# Reshaping a nanobody against a DUF4783 domain protein

The target, a DUF4783 domain-containing protein from Bacteroidaceae: MKKRVLLGMASLLLSVSLLMAQEIPAGVITAFKRGSSQELSKYMGDKVNLVLQGSSANVDKKKATAMMQEFFTENKVNAFDVNHQGKRDESSFVIGTLTTTKGKFRVNCFLKKVQTQYLIHQIRIDKINE

The starting nanobody: EVQLQASGGGLVQAGGSLRLSCAASGSVLNVKYMAWYRQSPGKERELVAKSDGIDNTYADSVKGRFTISNDAAKNTVDLQMNSLKPEDTAVYYCNAAVLARVGGRVRFADVWGQGTQVTVSS

The two are predicted to dock like this:
Amino acid sequence: MKKRVLLGMASLLLSVSLLMAQEIPAGVITAFKRGSSQELSKYMGDKVNLVLQGSSANVDKKKATAMMQEFFTENKVNAFDVNHQGKRDESSFVIGTLTTTKGKFRVNCFLKKVQTQYLIHQIRIDKINE
Amino acid sequence: EVQLQASGGGLVQAGGSLRLSCAASGSVLNVKYMAWYRQSPGKERELVAKSDGIDNTYADSVKGRFTISNDAAKNTVDLQMNSLKPEDTAVYYCNAAVLARVGGRVRFADVWGQGTQVTVSS
């Protein structure tokens, strides 16, 4: 009885842990790998700061998705390699190299905890020259 | 190394306006937020305004008179100060929480600029 209760409690705790929001959702990395603005939108906050090619805009999720779709259309993604990721306080980040048909870009994706989920707050994409 | 360069201070009459500017430079990968603090003689340093690129917050004493503007593309933050009062006299400090490359490592860092004097005469 004690072993069954302990195993049940441990299983429940593991199940609850798996349901908690990931600080860096794997879906964000997959969305960049696939060049999919629709997949990326699932992890956006209500507003997103987009810093694309030296231009900054504060936009809602719908506009951010459209702007990312335009970017991926013009820069067909061949690969996305995560260079760094981490967290501090209620923030997290993914920094990666996006390899496209028009060259390589550094992606800096910054997330903030909103209630129980980490959602994209900012996406910065800068061309890598050389 | 990340550096904050602040400018725009000076002497102004009560009721006047000043605009402070701060730019982050160096090995900055991301800026979590930028802020303005101030310190009057004999007092503790206090937050004046803070921006994370989307949301802005202000100290009660400056709300309605000061406006913070964040430009994430330039890693700059400006503070437009209107309807200045003698009690706004202080050294103003730019502050940023950044993600930076230091050596071979990526780290969060809190960085402070050198202060700029704002003097409001009656």

The site lay mostly on the target's β-strands. The nanobody's first binding loop, CDR1, met target Ile95, Asn108, Phe110 and Gln122. CDR2 reached target Lys47 to Asn49, Asn58, Lys112 and His121, while CDR3 covered target His84, Arg88 and Phe93. The framework touched target Gly54, Ser55 and Arg124.

All structures and binding effects here were computed, not measured. Numbering is sequential along each chain, not by an antibody scheme, and residues belong to the binder unless marked as the target's. Each variant was compared with the parent sequence, the best design up to that point.

## Asn30→Tyr + Asp52→Leu + Ala109→Gln

These substitutions greatly weakened predicted binding. Asn30 had hydrogen-bonded to target Asn108 and Gln122, Asp52 had formed a salt bridge with target Lys112, and Ala109 had only grazed target Arg88. Disrupted polar pairing was a plausible cause, but the variant could not be placed reliably on the target.

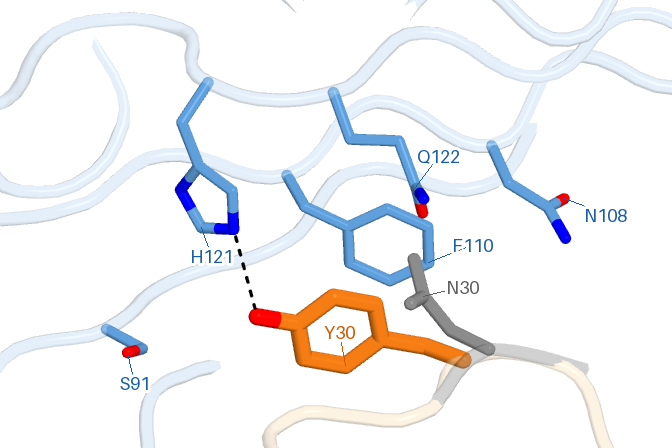
Asn30→Tyr with target Asn108, Phe110 and Gln122, showing the old side chain in gray, the new in orange and target residues in blue. Throughout, dashed lines are the polar contacts of just the one model drawn; the text goes by what most predictions agree on, which may be fewer bonds.

## Asn30→His + Gly53→Thr + Val106→Arg

The prediction here was sharply reduced binding. His30 kept the hydrogen bond to target Gln122 but lost target Asn108. Thr53 added a side chain against target Asn49, and Arg106 gave up valine's packing on target Phe93. Leu29, Lys32 and Asn75 also lost contacts, suggesting a wider disturbance.

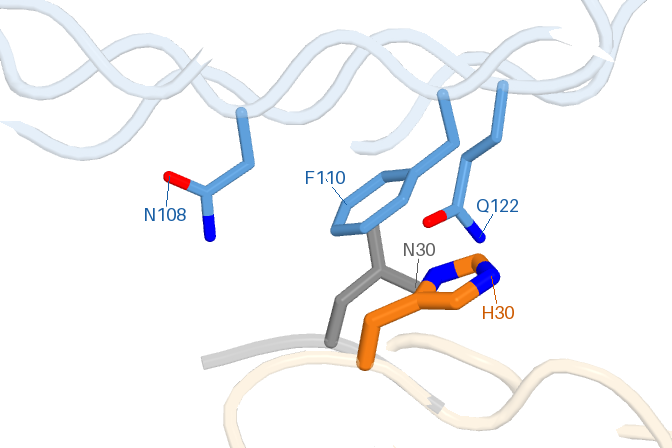
Asn30→His with target Asn108, Phe110 and Gln122.

## Lys32→Gly + Asp52→Glu + Leu99→Glu

This variant was expected to lose much of its affinity, and no dependable bound structure emerged. Lys32 had rested on target Phe110 and Leu99 on target Phe93. Glycine offers no side chain and glutamate a charged one, so both probably covered these rings poorly.

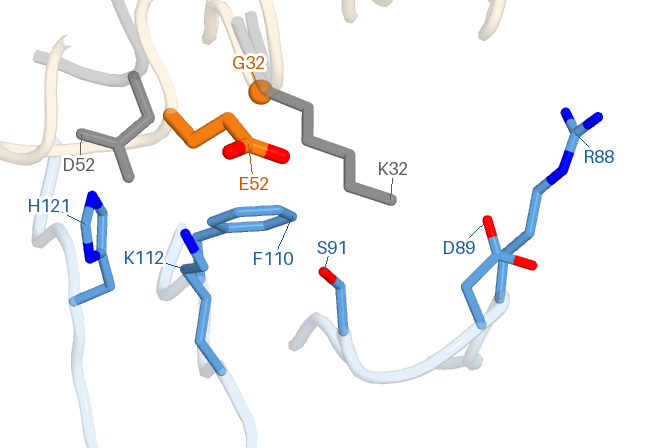
Asp52→Glu + Lys32→Gly, laid onto the parent sequence's pose, with target Phe110, Lys112 and His121.

## Leu29→Tyr + Ile54→Val + Arg107→Glu

Relative to the parent sequence, computed affinity increased, and all three substitutions were carried forward. Tyr29 still lay against target Ile95 but lacked leucine's backbone hydrogen bond to target Asn108. Val54 kept isoleucine's packing partners, and position 107 made no lasting contact either way.

Nearby, Asn30 switched a hydrogen bond from target Asn108 to target Arg124, and Lys32 gained packing on target Ser91. These shifts may have outweighed the hydrogen bonds lost by Arg101 and Phe108.

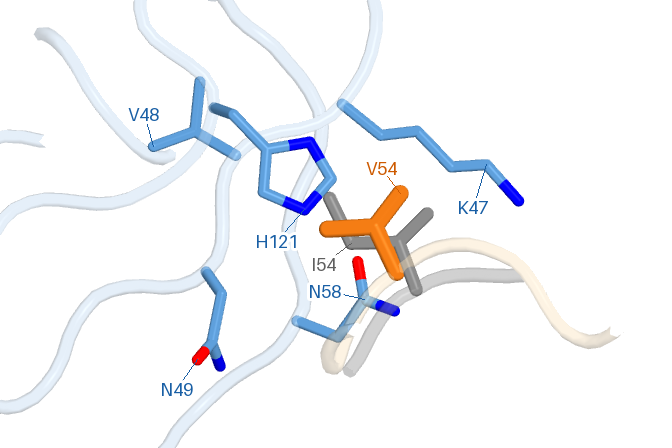
Ile54→Val with target Lys47, Val48, Asn49 and His121.

## Val28→Phe + Lys32→Leu

This pair appeared to enhance modelled affinity and joined the parent sequence. Leu32 gave up lysine's hydrogen bond to target Ser91 but stayed on target Phe110, whose ring may prefer an uncharged, hydrophobic neighbor. Position 28 remained off the interface. Tyr29 and Phe108 gained packing on target Arg106 and Ser91, respectively, while Asn30 and Leu99 left target Phe110.

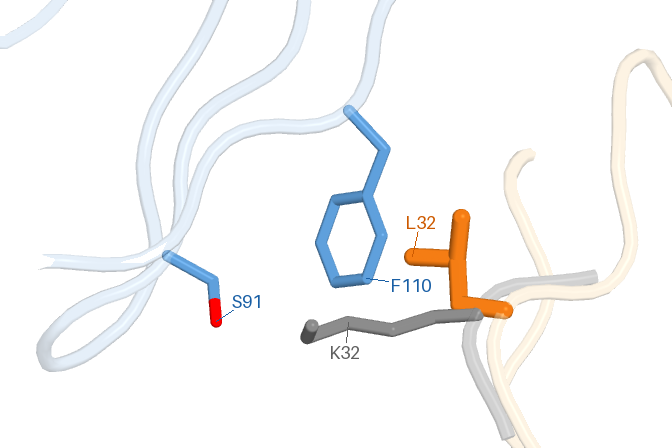
Lys32→Leu with target Ser91 and Phe110.

## Asp52→Lys + Asp110→Gly

These substitutions left predicted binding about unchanged and were not kept. Salt bridges to target Lys112 and Arg88 disappeared, and Lys52 put a like charge beside the former. New contacts may have compensated: Tyr33 engaged target Phe110 and Lys112, and the Phe108 backbone hydrogen-bonded to target Arg88.

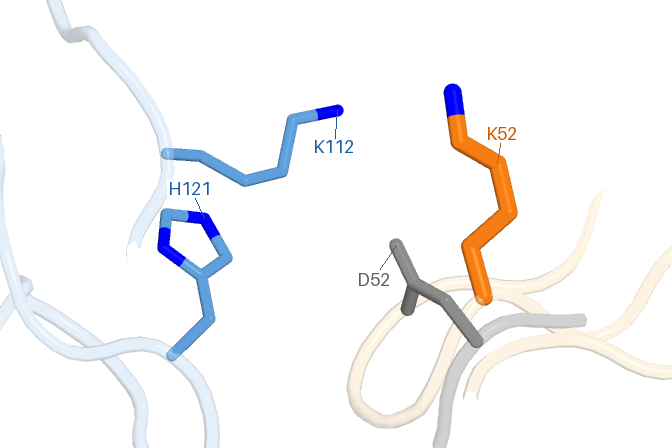
Asp52→Lys with target Lys112 and His121.

## Gly53→Thr + Leu99→Asp + Val106→Ser

The prediction was a large reduction in binding, with no trustworthy pose to inspect. Leu99 and Val106 had both covered target Phe93, so small polar replacements plausibly dismantled a hydrophobic patch. Threonine may also have constrained the backbone where Gly53 had bonded to target Asn58.

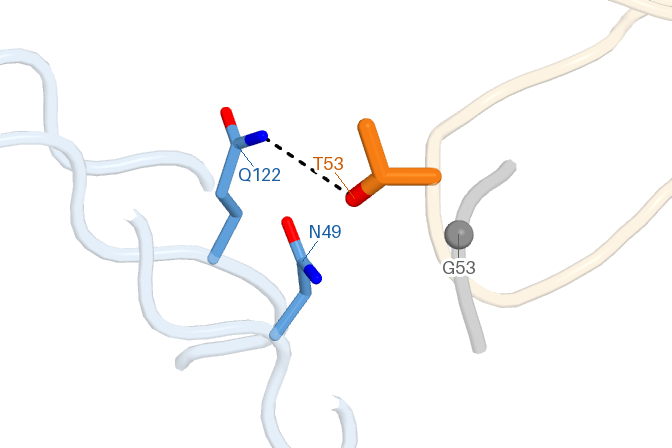
Gly53→Thr with target Asn49 and Gln122.

## Asp52→Tyr + Leu99→Pro + Ala109→Tyr

This variant was predicted to lose affinity heavily. Tyr52 exchanged the salt bridge for packing and hydrogen bonds to target Ser91 and the target Leu111 backbone. Pro99 left target Phe93, and Tyr109 merely brushed target Arg88. Although Tyr33 and Asp55 found partners, Tyr29 and Asn30 lost contacts, suggesting that CDR1 had been unseated.

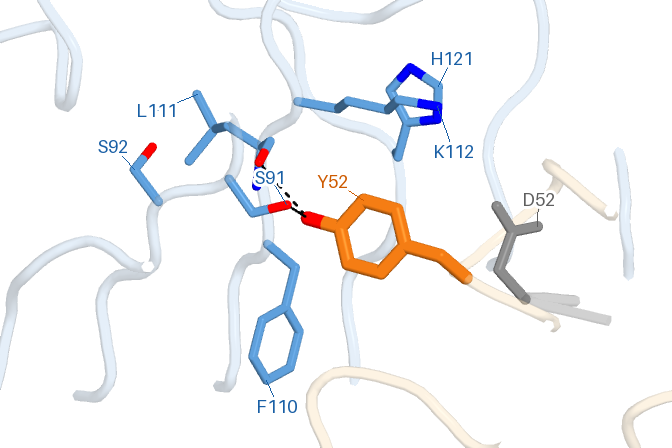
Asp52→Tyr with target Ser91, Leu111, Lys112 and His121.

## Tyr33→Ala + Ala97→Leu

Computed affinity rose above that of the parent sequence, and both substitutions were retained. Position 33 had no stable target contact before or after, and position 97 only skimmed target Arg88. Phe108 gained packing on target Ser92, but the contacts did little to explain the improvement.

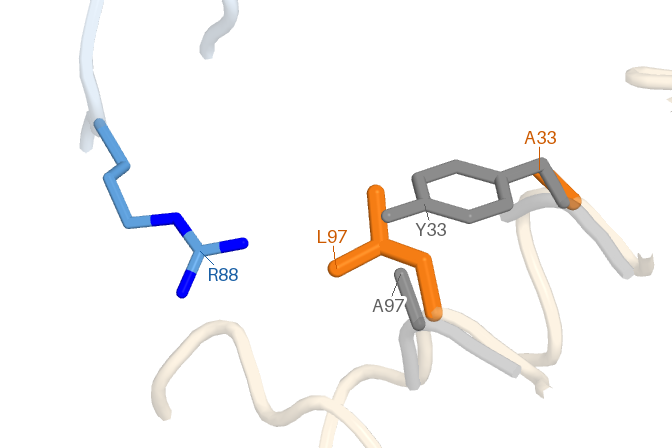
Ala97→Leu + Tyr33→Ala with target Arg88.

## Asp52→Asn + Leu99→Trp + Arg101→Gln

This set diminished modelled affinity severely. Trp99 spread across target Phe93, Ile95, Asn108 and Phe110, but Asn52 lost the salt bridge and its hold on target His121. Gln101 lost a marginal contact, and Val54 and Phe108 loosened. The bulky ring may have gained its contacts at other residues' expense.

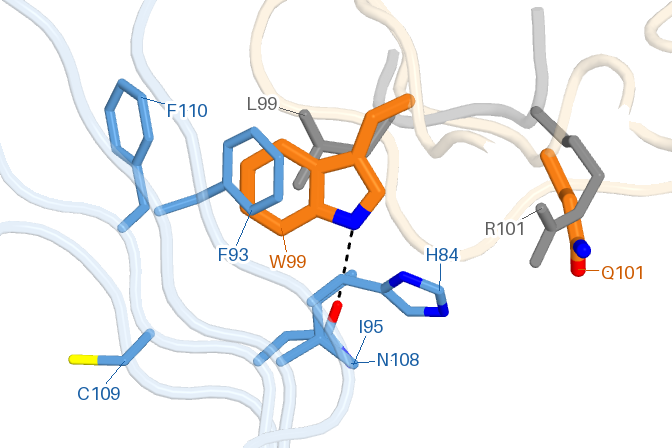
Leu99→Trp + Arg101→Gln with target His84, Phe93, Ile95 and Phe110.

## Tyr29→Leu + Asp52→Asn + Asp110→Ser

These substitutions weakened predicted binding. Leu29 recovered its backbone hydrogen bond to target Asn108 but missed target His84, which tyrosine had by then reached. Asn52 held target His121, yet neither it nor Ser110 could form a salt bridge. Those losses may have mattered because, unlike in the Lys52 variant, little replaced them.

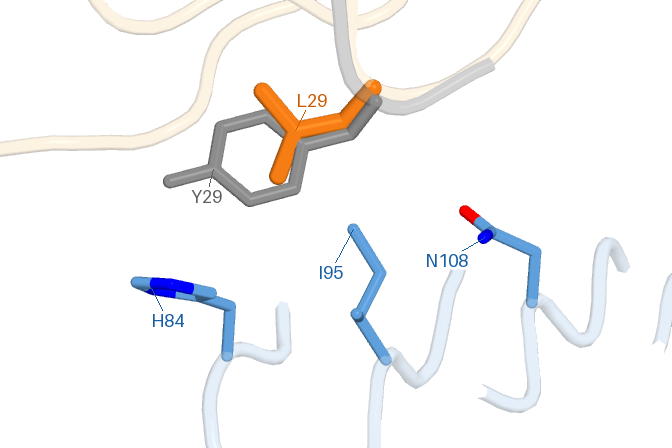
Tyr29→Leu with target His84, Ile95 and Asn108.

## Val31→Leu + Gly53→Asp

For this pair, the prediction was much poorer binding. Leu31, like valine, scarcely reached target Gln122 and Arg124. Asp53 pressed on target Asn49 and kept its backbone hydrogen bond to target Asn58, but Val54 lost its own. A side chain at position 53 may have distorted this close approach.

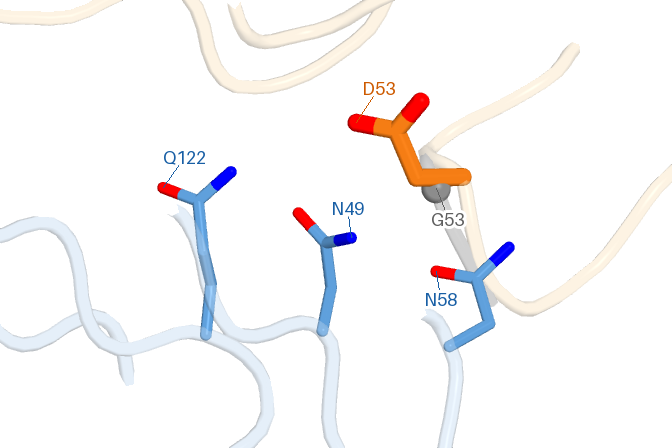
Gly53→Asp with target Asn49, Asn58 and Gln122.

## Asp52→Asn + Val106→Ala

This variant was expected to lose affinity. Asn52 still hydrogen-bonded to target His121 but lacked the charge to pair with target Lys112. Ala106 still met target His84 and Phe93, though with a smaller hydrophobic side chain. Either change could have been responsible.

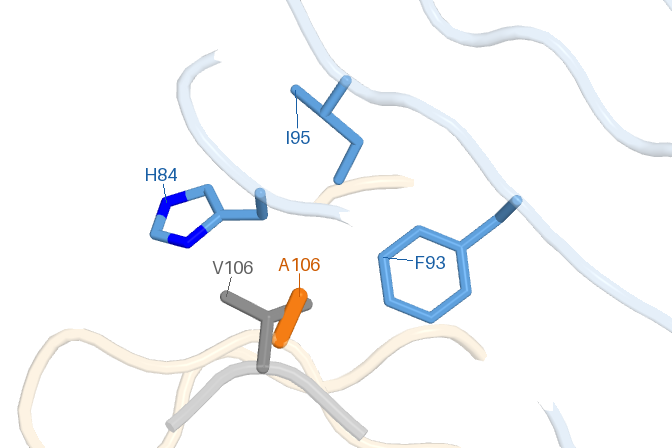
Val106→Ala with target His84, Phe93 and Ile95.

## Asn30→Leu + Leu99→Ile + Asp110→Trp

Against the parent sequence, computed affinity fell steeply. Leu30 occupied asparagine's place but could not hydrogen-bond to target Gln122 and Arg124, possibly leaving their polar groups unsatisfied. Ile99 stayed on target Phe93, while Trp110 forfeited the salt bridge to target Arg88.

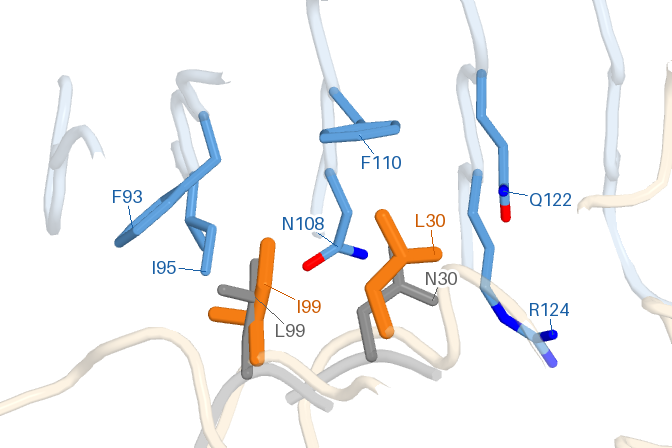
Asn30→Leu + Leu99→Ile with target Phe93, Asn108, Gln122 and Arg124.

## Asn30→Trp + Asp52→His + Val54→Ser

These substitutions appeared to diminish modelled affinity greatly. Trp30 packed broadly but lost asparagine's hydrogen bonds. His52 left target Lys112 and His121 for target Phe110 and Gln122, and Ser54 touched only target Asn58. Gly53 also lost its backbone hydrogen bond, suggesting that CDR2 had shifted.

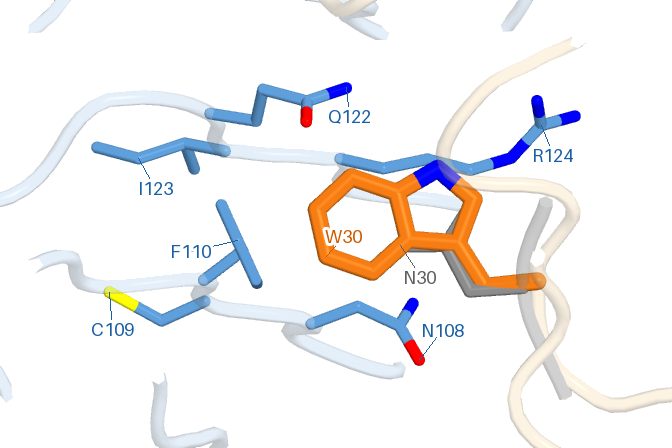
Asn30→Trp with target Asn108, Phe110, Gln122 and Arg124.

## Tyr29→Thr + Val31→Tyr

This pair weakened predicted binding by a wide margin. Thr29 was probably too short to replace tyrosine against target His84 and Ile95. Tyr31 added bulk yet still only grazed target Gln122 and Arg124.

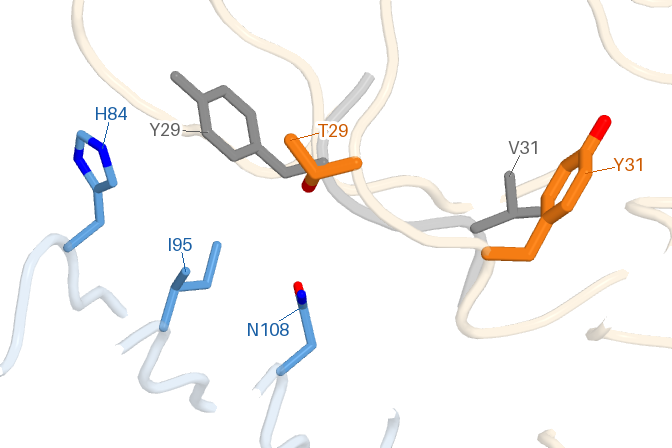
Tyr29→Thr + Val31→Tyr with target His84, Ile95 and Asn108.

## The best design and what the target favored

The best design carried Val28→Phe + Leu29→Tyr + Lys32→Leu + Tyr33→Ala + Ile54→Val + Ala97→Leu + Arg107→Glu. Its predicted binding was far better than the starting nanobody's, and its interface was modelled with confidence.

Its sequence: EVQLQASGGGLVQAGGSLRLSCAASGSFYNVLAMAWYRQSPGKERELVAKSDGVDNTYADSVKGRFTISNDAAKNTVDLQMNSLKPEDTAVYYCNALVLARVGGRVEFADVWGQGTQVTVSS

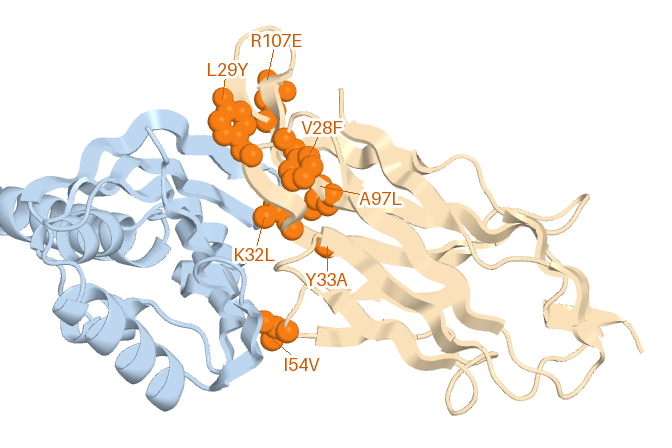
The final complex, with the target pale blue, the binder pale orange and side chains that differ from the start as orange spheres.

No substitution was tried alone, so the preferences at each position are inferences. The predictions favored hydrophobic cover over the target's strands: Tyr29 on target His84 and Ile95, Leu32 on target Phe110, and Leu99, Val106 and Phe108 around target Phe93. Compact Val54 suited the patch formed by target Lys47 to Asn49 and His121.

They also favored small, well-placed polar groups: Asn30 bonding to target Gln122 and Arg124, and the Gly53 and Val54 backbones to target Asn58, with framework Ala72 and Asn75 also holding target Arg124. Asp52 and Asp110 complemented target Lys112 and Arg88, although one variant that gained other contacts did about as well without them.

The predictions argued against bulky or nonpolar replacements for Asn30, larger residues at position 31, adding a side chain at position 53, replacing Leu99, and making position 106 smaller or polar. Overall, they favored close-fitting hydrophobic side chains beside intact hydrogen bonds over large residues that simply touched more of the target.